Mutating a minibinder against a Nitrososphaerota phosphoesterase

The target is a phosphoesterase from Nitrososphaerota, possibly one domain of the protein: MLVGIVSDTHDDLDRIRRAVQVFRERRVDVVIHCGDWVSPFSVREFKGLKVLSVLGNNDGDLLLLDKTLREMGSSLEGRFASIGLDNKKIAVIHGEYPELVEALIKSGMYDVVAHGHTHKRRCERFNDTLALNPGWDSVILYDEASGMAEFVEV

The starting minibinder is: SEERRFREELLRRYGEEFANVPEDDLDWMIRFFIRRYRRYGRFPEDDPQFRNVRKMFEVYYGRELYEIFMEFVEEFLRRQ

Computed backbone of the complex, before any changes:
């Protein structure tokens, strides 16, 4: 599977449209959004992509965000998601509690921990776990078969 | 509620102009803009999140409709 990872989009329309274009051109199988969308307008820009999202600390209208994602055939997973791919397990959390992010990374339970919140790119390995954060200025393309992550500026 | 009364009066006065705005979008925008105007006593144009939402409104529904909406927010809230 090819996984797109984005976070902290904050209704920045130009960045969102660039991210969506990358995901479509690269034919990602699924998009993980690590939270901080803010409005339903941002969500609708992802129409045609399969999105699995968690909530960020600035996502104030849970019910509308959930409804908007569901109307597109996507889902809101709450504040934490454990996503099983073909061969890899990904933990997703927004990251406003840094100690929880580090606990997930160190747990040994996941192949990938994807998060946001800090707005800083991250690609770090701890034992067999890859910690990923796309930052505010890029997306990540994670190739499950190779286990490799690529940043694409947006 | 204030948001409900705002919506009712907005659509009574500008229903045709807002006919193509989905109800969920309109309700979200009402909450977003009223609460920020109430909190700051003005539209916080210096806040990046506010500017991003303004841009999305303008892209999706046009600058003219945005100006109508903002003027109505000010008129409505001044009468309170």
């Amino acid at each position: 599977m090819l996984v797109g990872i984005v976070s902290d989009t904050h209704d920045d329309l130009d960045r969102i449209r660039r991210a969506v274009q990358v995901f479509r051109e690269r034919r990602v199988d699924v998009v993980i959004h690590c939270g901080d969308w803010v409005s339903p307008f941002s969500v609708r820009e992802f129409k045609g992509l399969k999105v699995l999202s968690v909530l960020g600390n600035n996502d104030g209208d849970l019910l509308l965000l959930d409804k908007t994602l569901r109307e597109m055939g996507s889902s809101l997973e709450g504040r934490f998601a454990s996503i099983g791919l073909d061969n890899k397990k990904i933990a997703v959390i927004h990251g406003e509690y840094p100690e929880l992010v580090e606990a997930l990374i160190k747990s040994g339970m996941y192949d990938v921990v994807a998060h946001g919140h800090t707005h800083k790119r991250r690609c770090e390995r701890f034992n067999d776990t890859l910690a990923l954060n796309p930052g505010w200025d890029s997306v990540i393309l994670y190739d499950e078969a190779s286990g490799m992550a690529e940043f694409v500026e947006v | 509620s204030e948001e409900r009364r705002f919506r009712e009066e907005l659509l009574r006065r500008y229903g045709e102009e807002f006919a193509n705005v989905p109800e969920d979008d309109l309700d979200w925008m009402i909450r977003f803009f009223i609460r920020r105007y109430r909190r700051y006593g003005r539209f916080p144009e210096d806040d990046p999140q506010f500017r991003n939402v303004r841009k999305m409104f303008e892209v999706y529904y046009g600058r003219e409709l945005y100006e109508i909406f903002m003027e109505f927010v000010e008129e409505f809230l001044r009468r309170q």

All structures and changes in binding described here are computed predictions, not laboratory measurements.

The first trial makes W28M/M29S in helix 2 of the binder, and predicted affinity decreases sharply. W28 lies against the target's V38, S39, P40, F41 and L64, a largely nonpolar patch suited to a broad ring. Methionine no longer reaches V38, while serine at 29 only grazes the target's F41, which M29 packed against. The binder's N52 also loses its packing against target D12. Thinner coverage of the patch is a likely cause, and the starting sequence remains the working design.

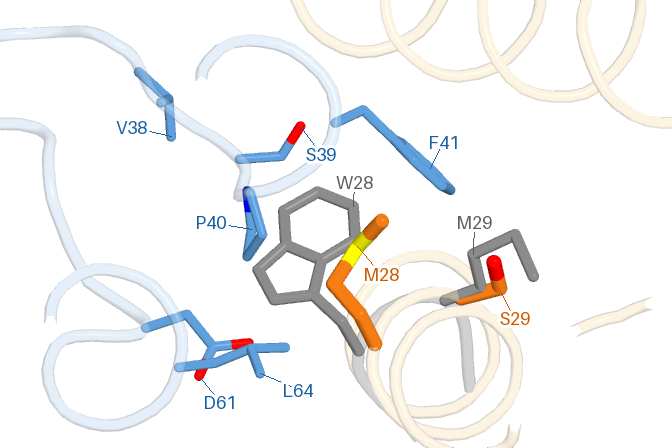
W28M/M29S beside target V38, S39, P40, F41, D61 and L64, with old side chains in gray, new ones in orange and target residues in blue. Each close-up shows one of several predicted models, with close polar atoms joined by dashes; the text follows the consensus of the predictions, so the two can differ.

Trial 2 moves to helix 3 with Q49L/M56Q, which is predicted to destabilize the complex greatly. Q49 hydrogen bonds to H10 and D11 in a target loop and packs against V38. Leucine touches D11 and V38, but its side chain cannot form those bonds. At 56, glutamine gives up methionine's contact with target L13 and gains hydrogen bonds to S39, S42 and the D11 backbone. These evidently do not compensate, and the pair is dropped.

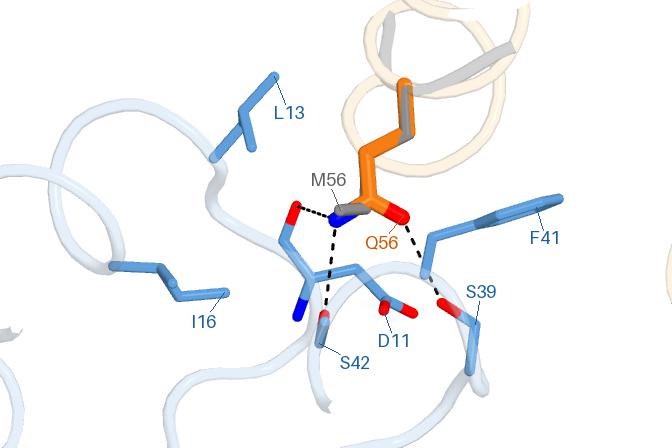
M56Q with target D11, L13, I16, S39, F41 and S42.

With R31S/M56A in trial 3, predicted affinity is essentially unchanged. Serine in helix 2 forfeits R31's salt bridge to target D61, while alanine keeps contact with target L13 and F41 but not D11. Elsewhere, the binder's Y60 gains contact with L13, its D25 and W28 leave F41, and its K55 loses a salt bridge to target D14. Neither R31 nor a long side chain at 56 appears essential, but with no gain the working design stands.

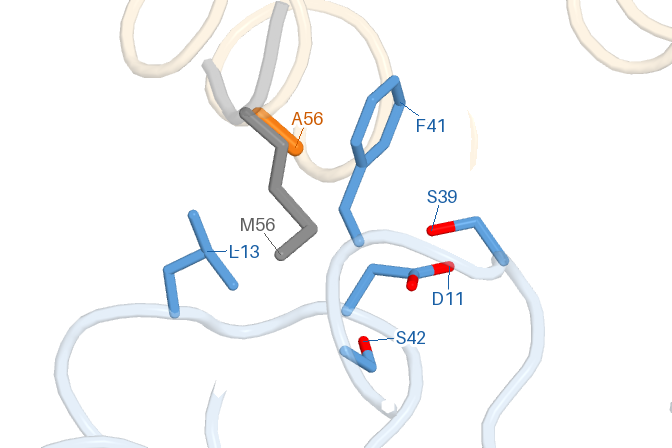
M56A with target D11, L13, S39, F41 and S42.

Trial 4 introduces Q49N/N52Y in helix 3, and the modelled interface deteriorates markedly. Asparagine, one carbon shorter than glutamine, still hydrogen bonds to the target's H10 but loses D11, V38 and the H10 backbone. Tyrosine at 52 packs along H10, D11 and D12 without the bond that N52 made to the H10 backbone. A looser polar grip on this loop may explain the result, and neither mutation is kept.

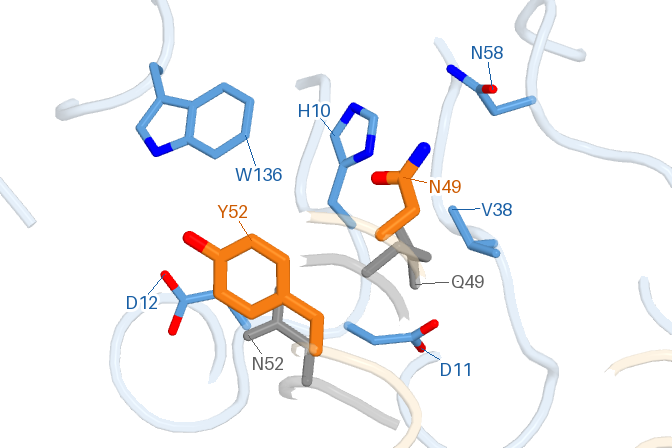
Q49N/N52Y with target H10, D11, D12, V38, N58 and W136.

Q49R/Y60H, in trial 5, is expected to reduce affinity substantially. Arginine abandons the target's H10, D11 and V38 and hydrogen bonds to N58 instead. Further along binder helix 3, Y60 packs on target F41 and hydrogen bonds to its backbone and to E45. The shorter histidine retains only the packing, and the binder's N52 slips off target D12. Both positions lose polar contacts, so either could be responsible, and the pair is discarded.

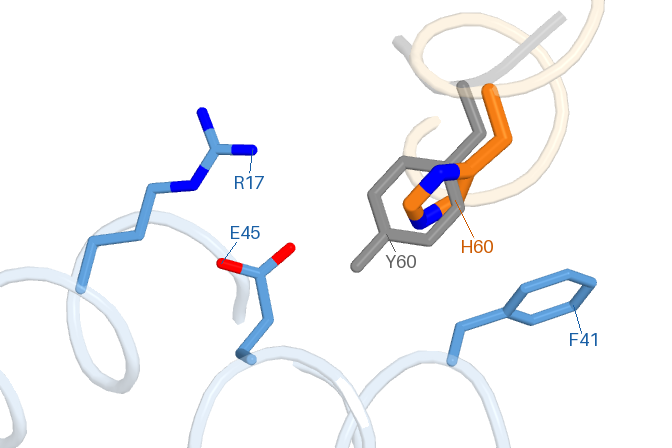
Y60H with target R17, F41 and E45.

In trial 6, R31Y/Q49R, predicted affinity falls steeply. Tyrosine finds no lasting contact to replace R31's salt bridge with target D61, and R49 again trades the H10 loop for target N58. Because losing that bridge was tolerated in trial 3, suspicion falls mainly on Q49R, although it is not tested alone. The working design is still the starting sequence.

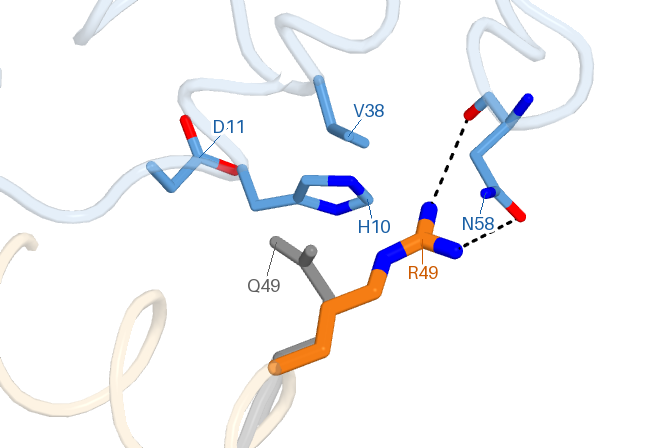
Q49R with target H10, D11, V38 and N58.

Trial 7 combines W28F/Q49T, and the modelled interface improves. Phenylalanine covers the same target patch as tryptophan, from V38 to F41 together with L64, and also touches D61. Threonine loses the bonds to D11 and the H10 backbone, but its hydroxyl and methyl groups suit the remaining roles, a hydrogen bond to H10 and packing on V38. The binder's V53 now meets target D11, while its Y60 loses the bond to the F41 backbone. The smaller side chains may let the helices seat better, though their contributions cannot be separated. Both enter the working design.

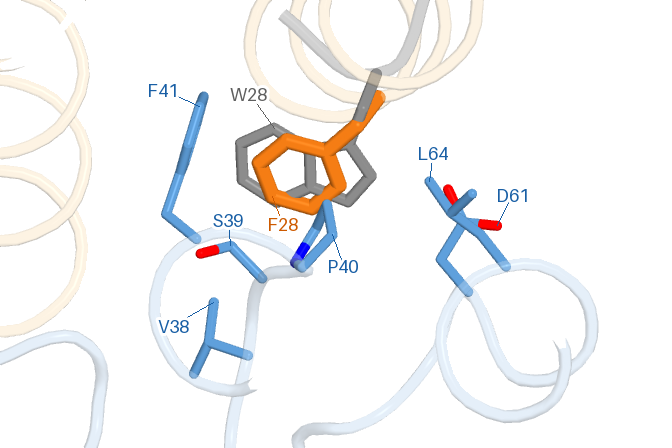
W28F with target V38, S39, P40, F41, D61 and L64.

V53T/V73L, in trial 8, is expected to enhance affinity. Threonine resembles valine in shape but replaces a methyl group with a hydroxyl, so position 53 in helix 3 now hydrogen bonds to the target's D11 instead of merely resting against it. The binder's M56 also gains contact with target S42. Position 73, in helix 4, has no steady contact with the target as either residue. The new bond is an attractive explanation, but an indirect effect of L73 remains possible. Both are carried forward.

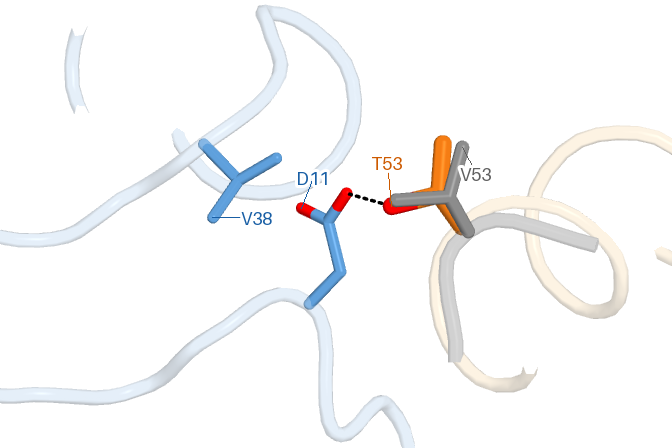
V53T with target D11 and V38.

Trial 9 tests N52E/M56H, and predicted affinity decreases greatly. Glutamate loses N52's bond to the target's H10 backbone and puts a negative charge close to D12, where repulsion is likely. Histidine keeps methionine's packing on target D11, L13 and F41 and bonds to the D11 backbone, but loses S42. The binder's Y61, which rests on F41 in the working design, also comes away. The pair is not retained.

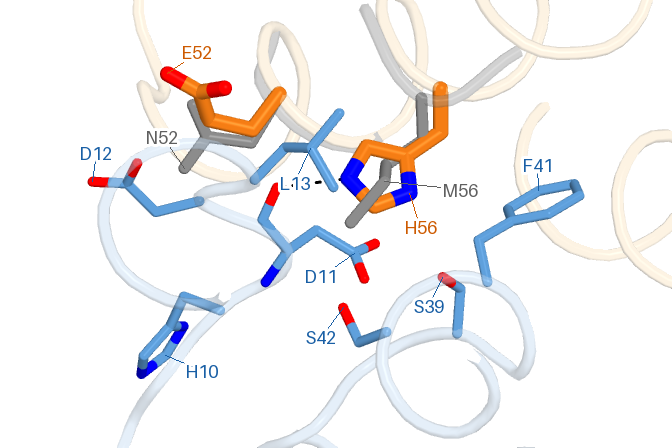
N52E/M56H with target H10, D11, D12, L13, S39, F41 and S42.

In trial 10, D24A/T53R is predicted to destabilize the complex severely. In the working design, D24 in helix 2 packs against target L64 and forms a salt bridge with K67, though it also lies near the like-charged E71. T53 bonds to target D11. Alanine removes the charge at 24, and arginine adds considerable bulk at 53. The mutant cannot be placed on the target with confidence, so its contacts offer no explanation, and it is set aside.

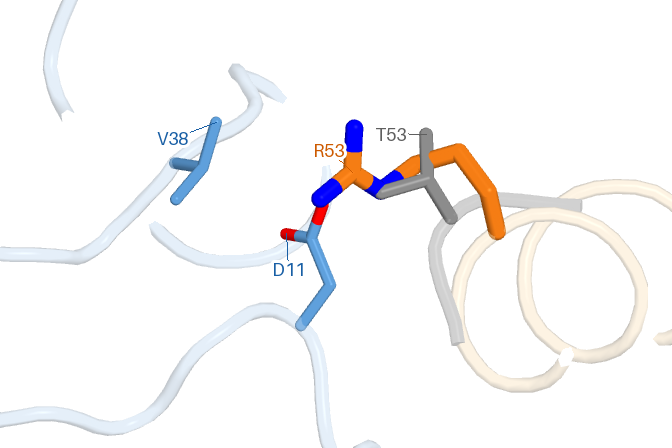
T53R with target D11 and V38.

The modelled interface deteriorates sharply with F28V/M56F in trial 11. Valine reaches only the target's P40 and F41, leaving V38, S39, D61 and L64. Phenylalanine at 56 keeps methionine's contacts and extends to target I16 and E45, while the binder's Y61 loses F41. Either the ring at 56 fails to make up for the one removed at 28, or it is itself a poor fit. The working design is unchanged.

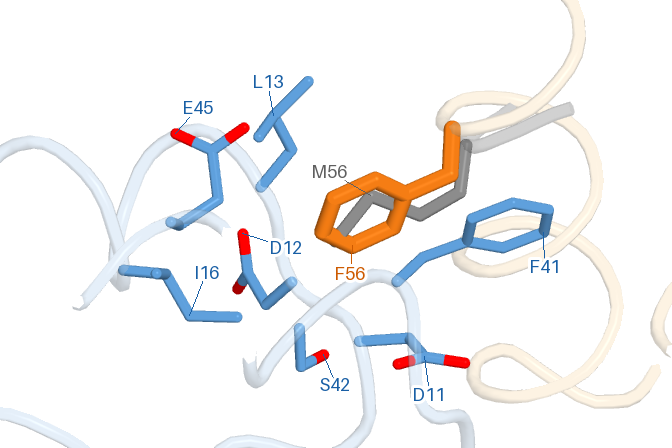
M56F with target D11, D12, L13, I16, F41, S42 and E45.

Trial 12 restores two starting residues with F28W/T49Q, and predicted affinity decreases. Tryptophan touches the same target residues as phenylalanine. Glutamine keeps a bond to H10 and packing on V38, and adds a bond to D11 and packing on H10. The contacts therefore do not explain the loss, but the result agrees with trial 7, now with T53 and L73 present. F28 and T49 stay.

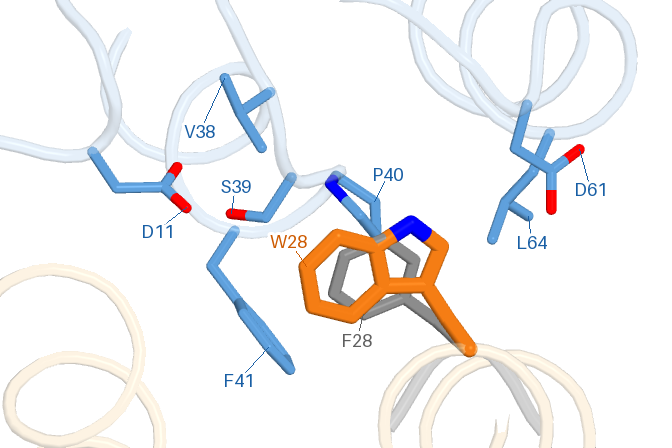
F28W with target D11, V38, S39, P40, F41, D61 and L64.

K55R/M56A, in trial 13, is expected to leave affinity about the same. Arginine preserves the positive charge in helix 3 but not K55's salt bridge to target D14. Alanine holds on to target L13 and F41 while losing D11 and S42. The binder's F57 gains contact with F41 and its Y60 with L13, suggesting that neighbors can compensate for a small residue at 56. The working design keeps K55 and M56.

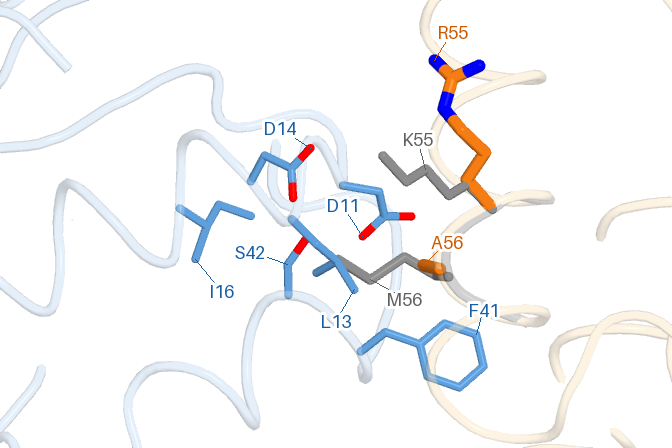
K55R/M56A with target D11, L13, D14, I16, F41 and S42.

Trial 14 makes T49I/T53R and is predicted to destabilize the complex strongly. Isoleucine lacks threonine's hydroxyl and scarcely meets the target's H10, losing both that bond and the packing on V38. Arginine replaces T53's hydrogen bond to target D11 with a salt bridge, while the binder's F28 loses contact with F41. Complementary charge is not enough here, perhaps because the larger side chains disturb the fit against the loop. Both threonines remain.

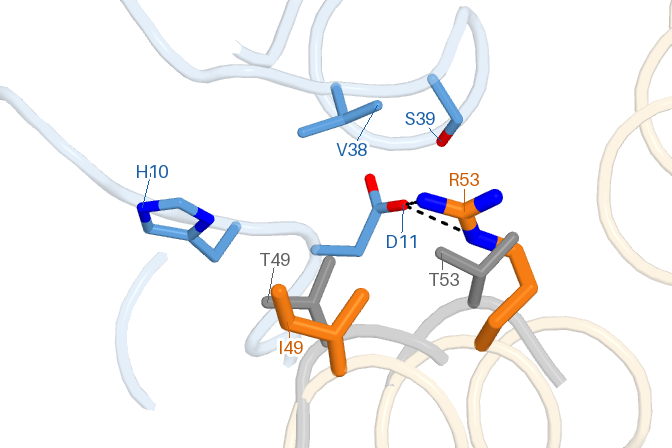
T49I/T53R with target H10, D11, V38 and S39.

With F28V/V59Y in trial 15, predicted affinity drops steeply. Valine at 28 is again confined to the target's P40 and F41. In helix 3, tyrosine preserves V59's contact with target L13 and adds packing and a hydrogen bond to R17, but the binder's K55 loses target D14 and its Y61 loses F41. The parallel with trial 11 suggests that valine is too small for position 28, and the pair is rejected.

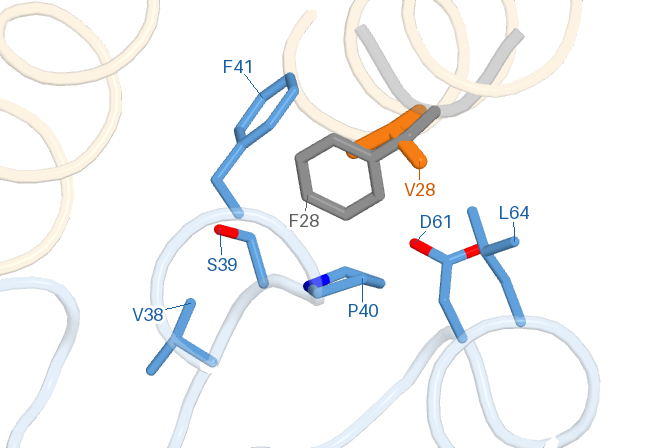
F28V with target V38, S39, P40, F41, D61 and L64.

Trial 16, F28L/Y61F, is expected to reduce affinity greatly. Leucine retains the target's P40, F41, D61 and L64 but misses V38 and S39. In binder helix 3, F61 packs on F41 as Y61 did. Other binder residues shift: T49 gains packing on H10, T53 on D11 and F57 on F41, while M29 loses F41 and M56 loses L13. Like methionine and valine, leucine at 28 leaves V38 uncovered, which may matter, although the missing hydroxyl at 61 could contribute. Neither mutation is adopted.

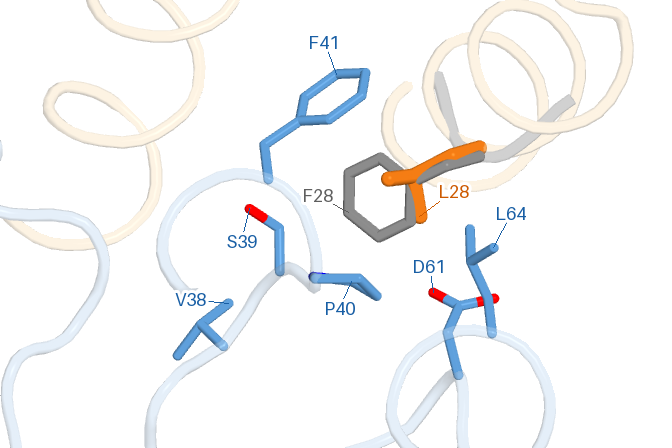
F28L with target V38, S39, P40, F41, D61 and L64.

In trial 17, T53K/Y60V, the modelled interface deteriorates severely. The mutations remove the threonine that bonds to target D11 and the tyrosine that packs on F41 and bonds to E45. No reliable binding arrangement emerges, so the new contacts are unknown. As in trials 10 and 14, a long basic residue at 53 accompanies a large loss, though never on its own. The working design stands.

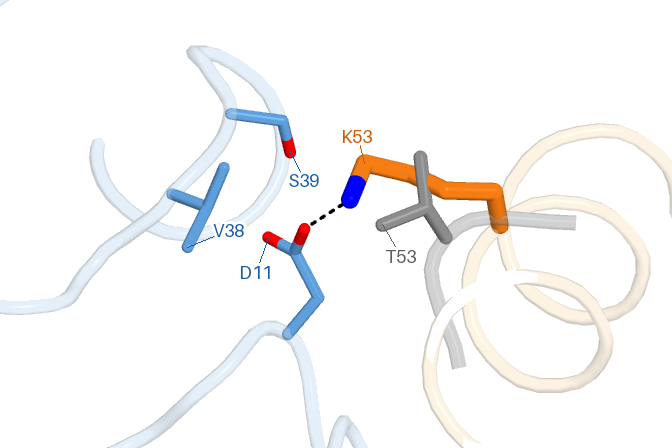
T53K with target D11, V38 and S39.

Trial 18 pairs T53V/M56Y, and predicted affinity decreases markedly. Valine returns position 53 to packing against target D11 without a hydrogen bond. Tyrosine keeps methionine's contacts with target D11, L13, F41 and S42 and adds E45. Since V53 was compatible with the gain in trial 7, the size of this loss hints that a rigid ring at 56 is also unfavorable, in keeping with the histidine and phenylalanine variants. The pair is not kept.

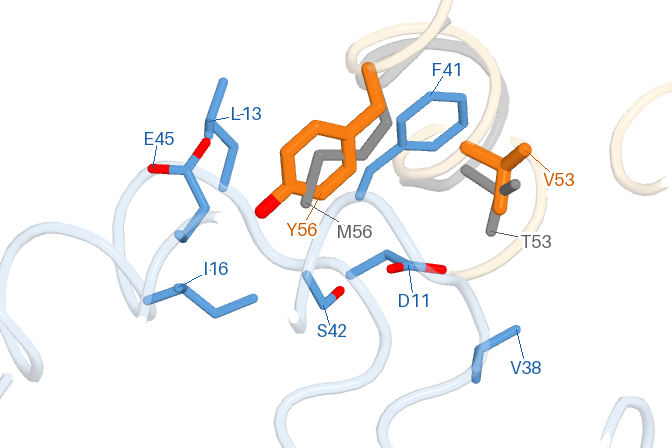
T53V/M56Y with target D11, L13, I16, V38, F41, S42 and E45.

The best design carries W28F/Q49T/V53T/V73L from trials 7 and 8. It has a confidently modelled interface and a predicted affinity far above that of the starting design. Its sequence is: SEERRFREELLRRYGEEFANVPEDDLDFMIRFFIRRYRRYGRFPEDDPTFRNTRKMFEVYYGRELYEIFMEFLEEFLRRQ

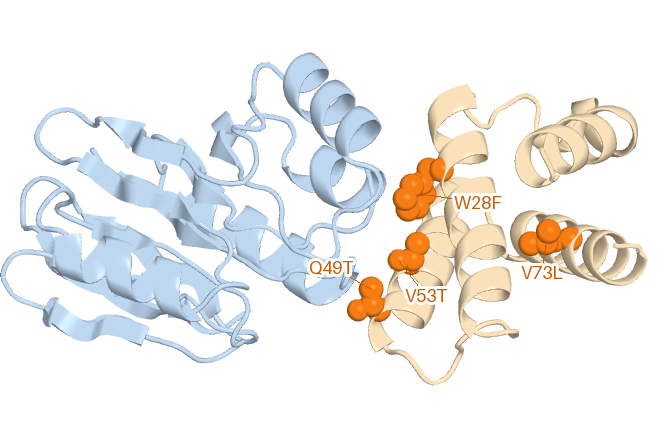
The whole final complex, with the target in pale blue, the binder in pale orange and side chains that differ from the start as orange spheres.

Because every trial changes a pair of residues, the preferences of single positions are inferences. Over the target's V38 to F41 and L64, the predictions favor an aromatic residue at binder position 28, best of all phenylalanine in combination with T49. Designs with methionine, leucine or valine there all fare much worse. The binder's D25, M29, Y60 and Y61 complete the packing around target F41, with Y60 also bonding to E45.

Along the target's H10 to D12 loop, the predictions favor compact, uncharged hydrogen bonding side chains: T49, N52 and T53. Polarity alone does not suffice, since N49 appears in a much poorer design. They disfavor designs with leucine, isoleucine or arginine at 49, tyrosine or glutamate at 52, and arginine or lysine at 53.

At binder position 56, facing target L13 and F41, methionine or alanine is tolerated, while glutamine and ring side chains appear only in much poorer designs. The salt bridges from the binder's R31 and K55 seem dispensable, and the value of those from D24 and D25 is unresolved. Overall, the predictions favor a ring on the nonpolar patch and small polar groups against the acidic loop, with little room for extra bulk at 53 or 56.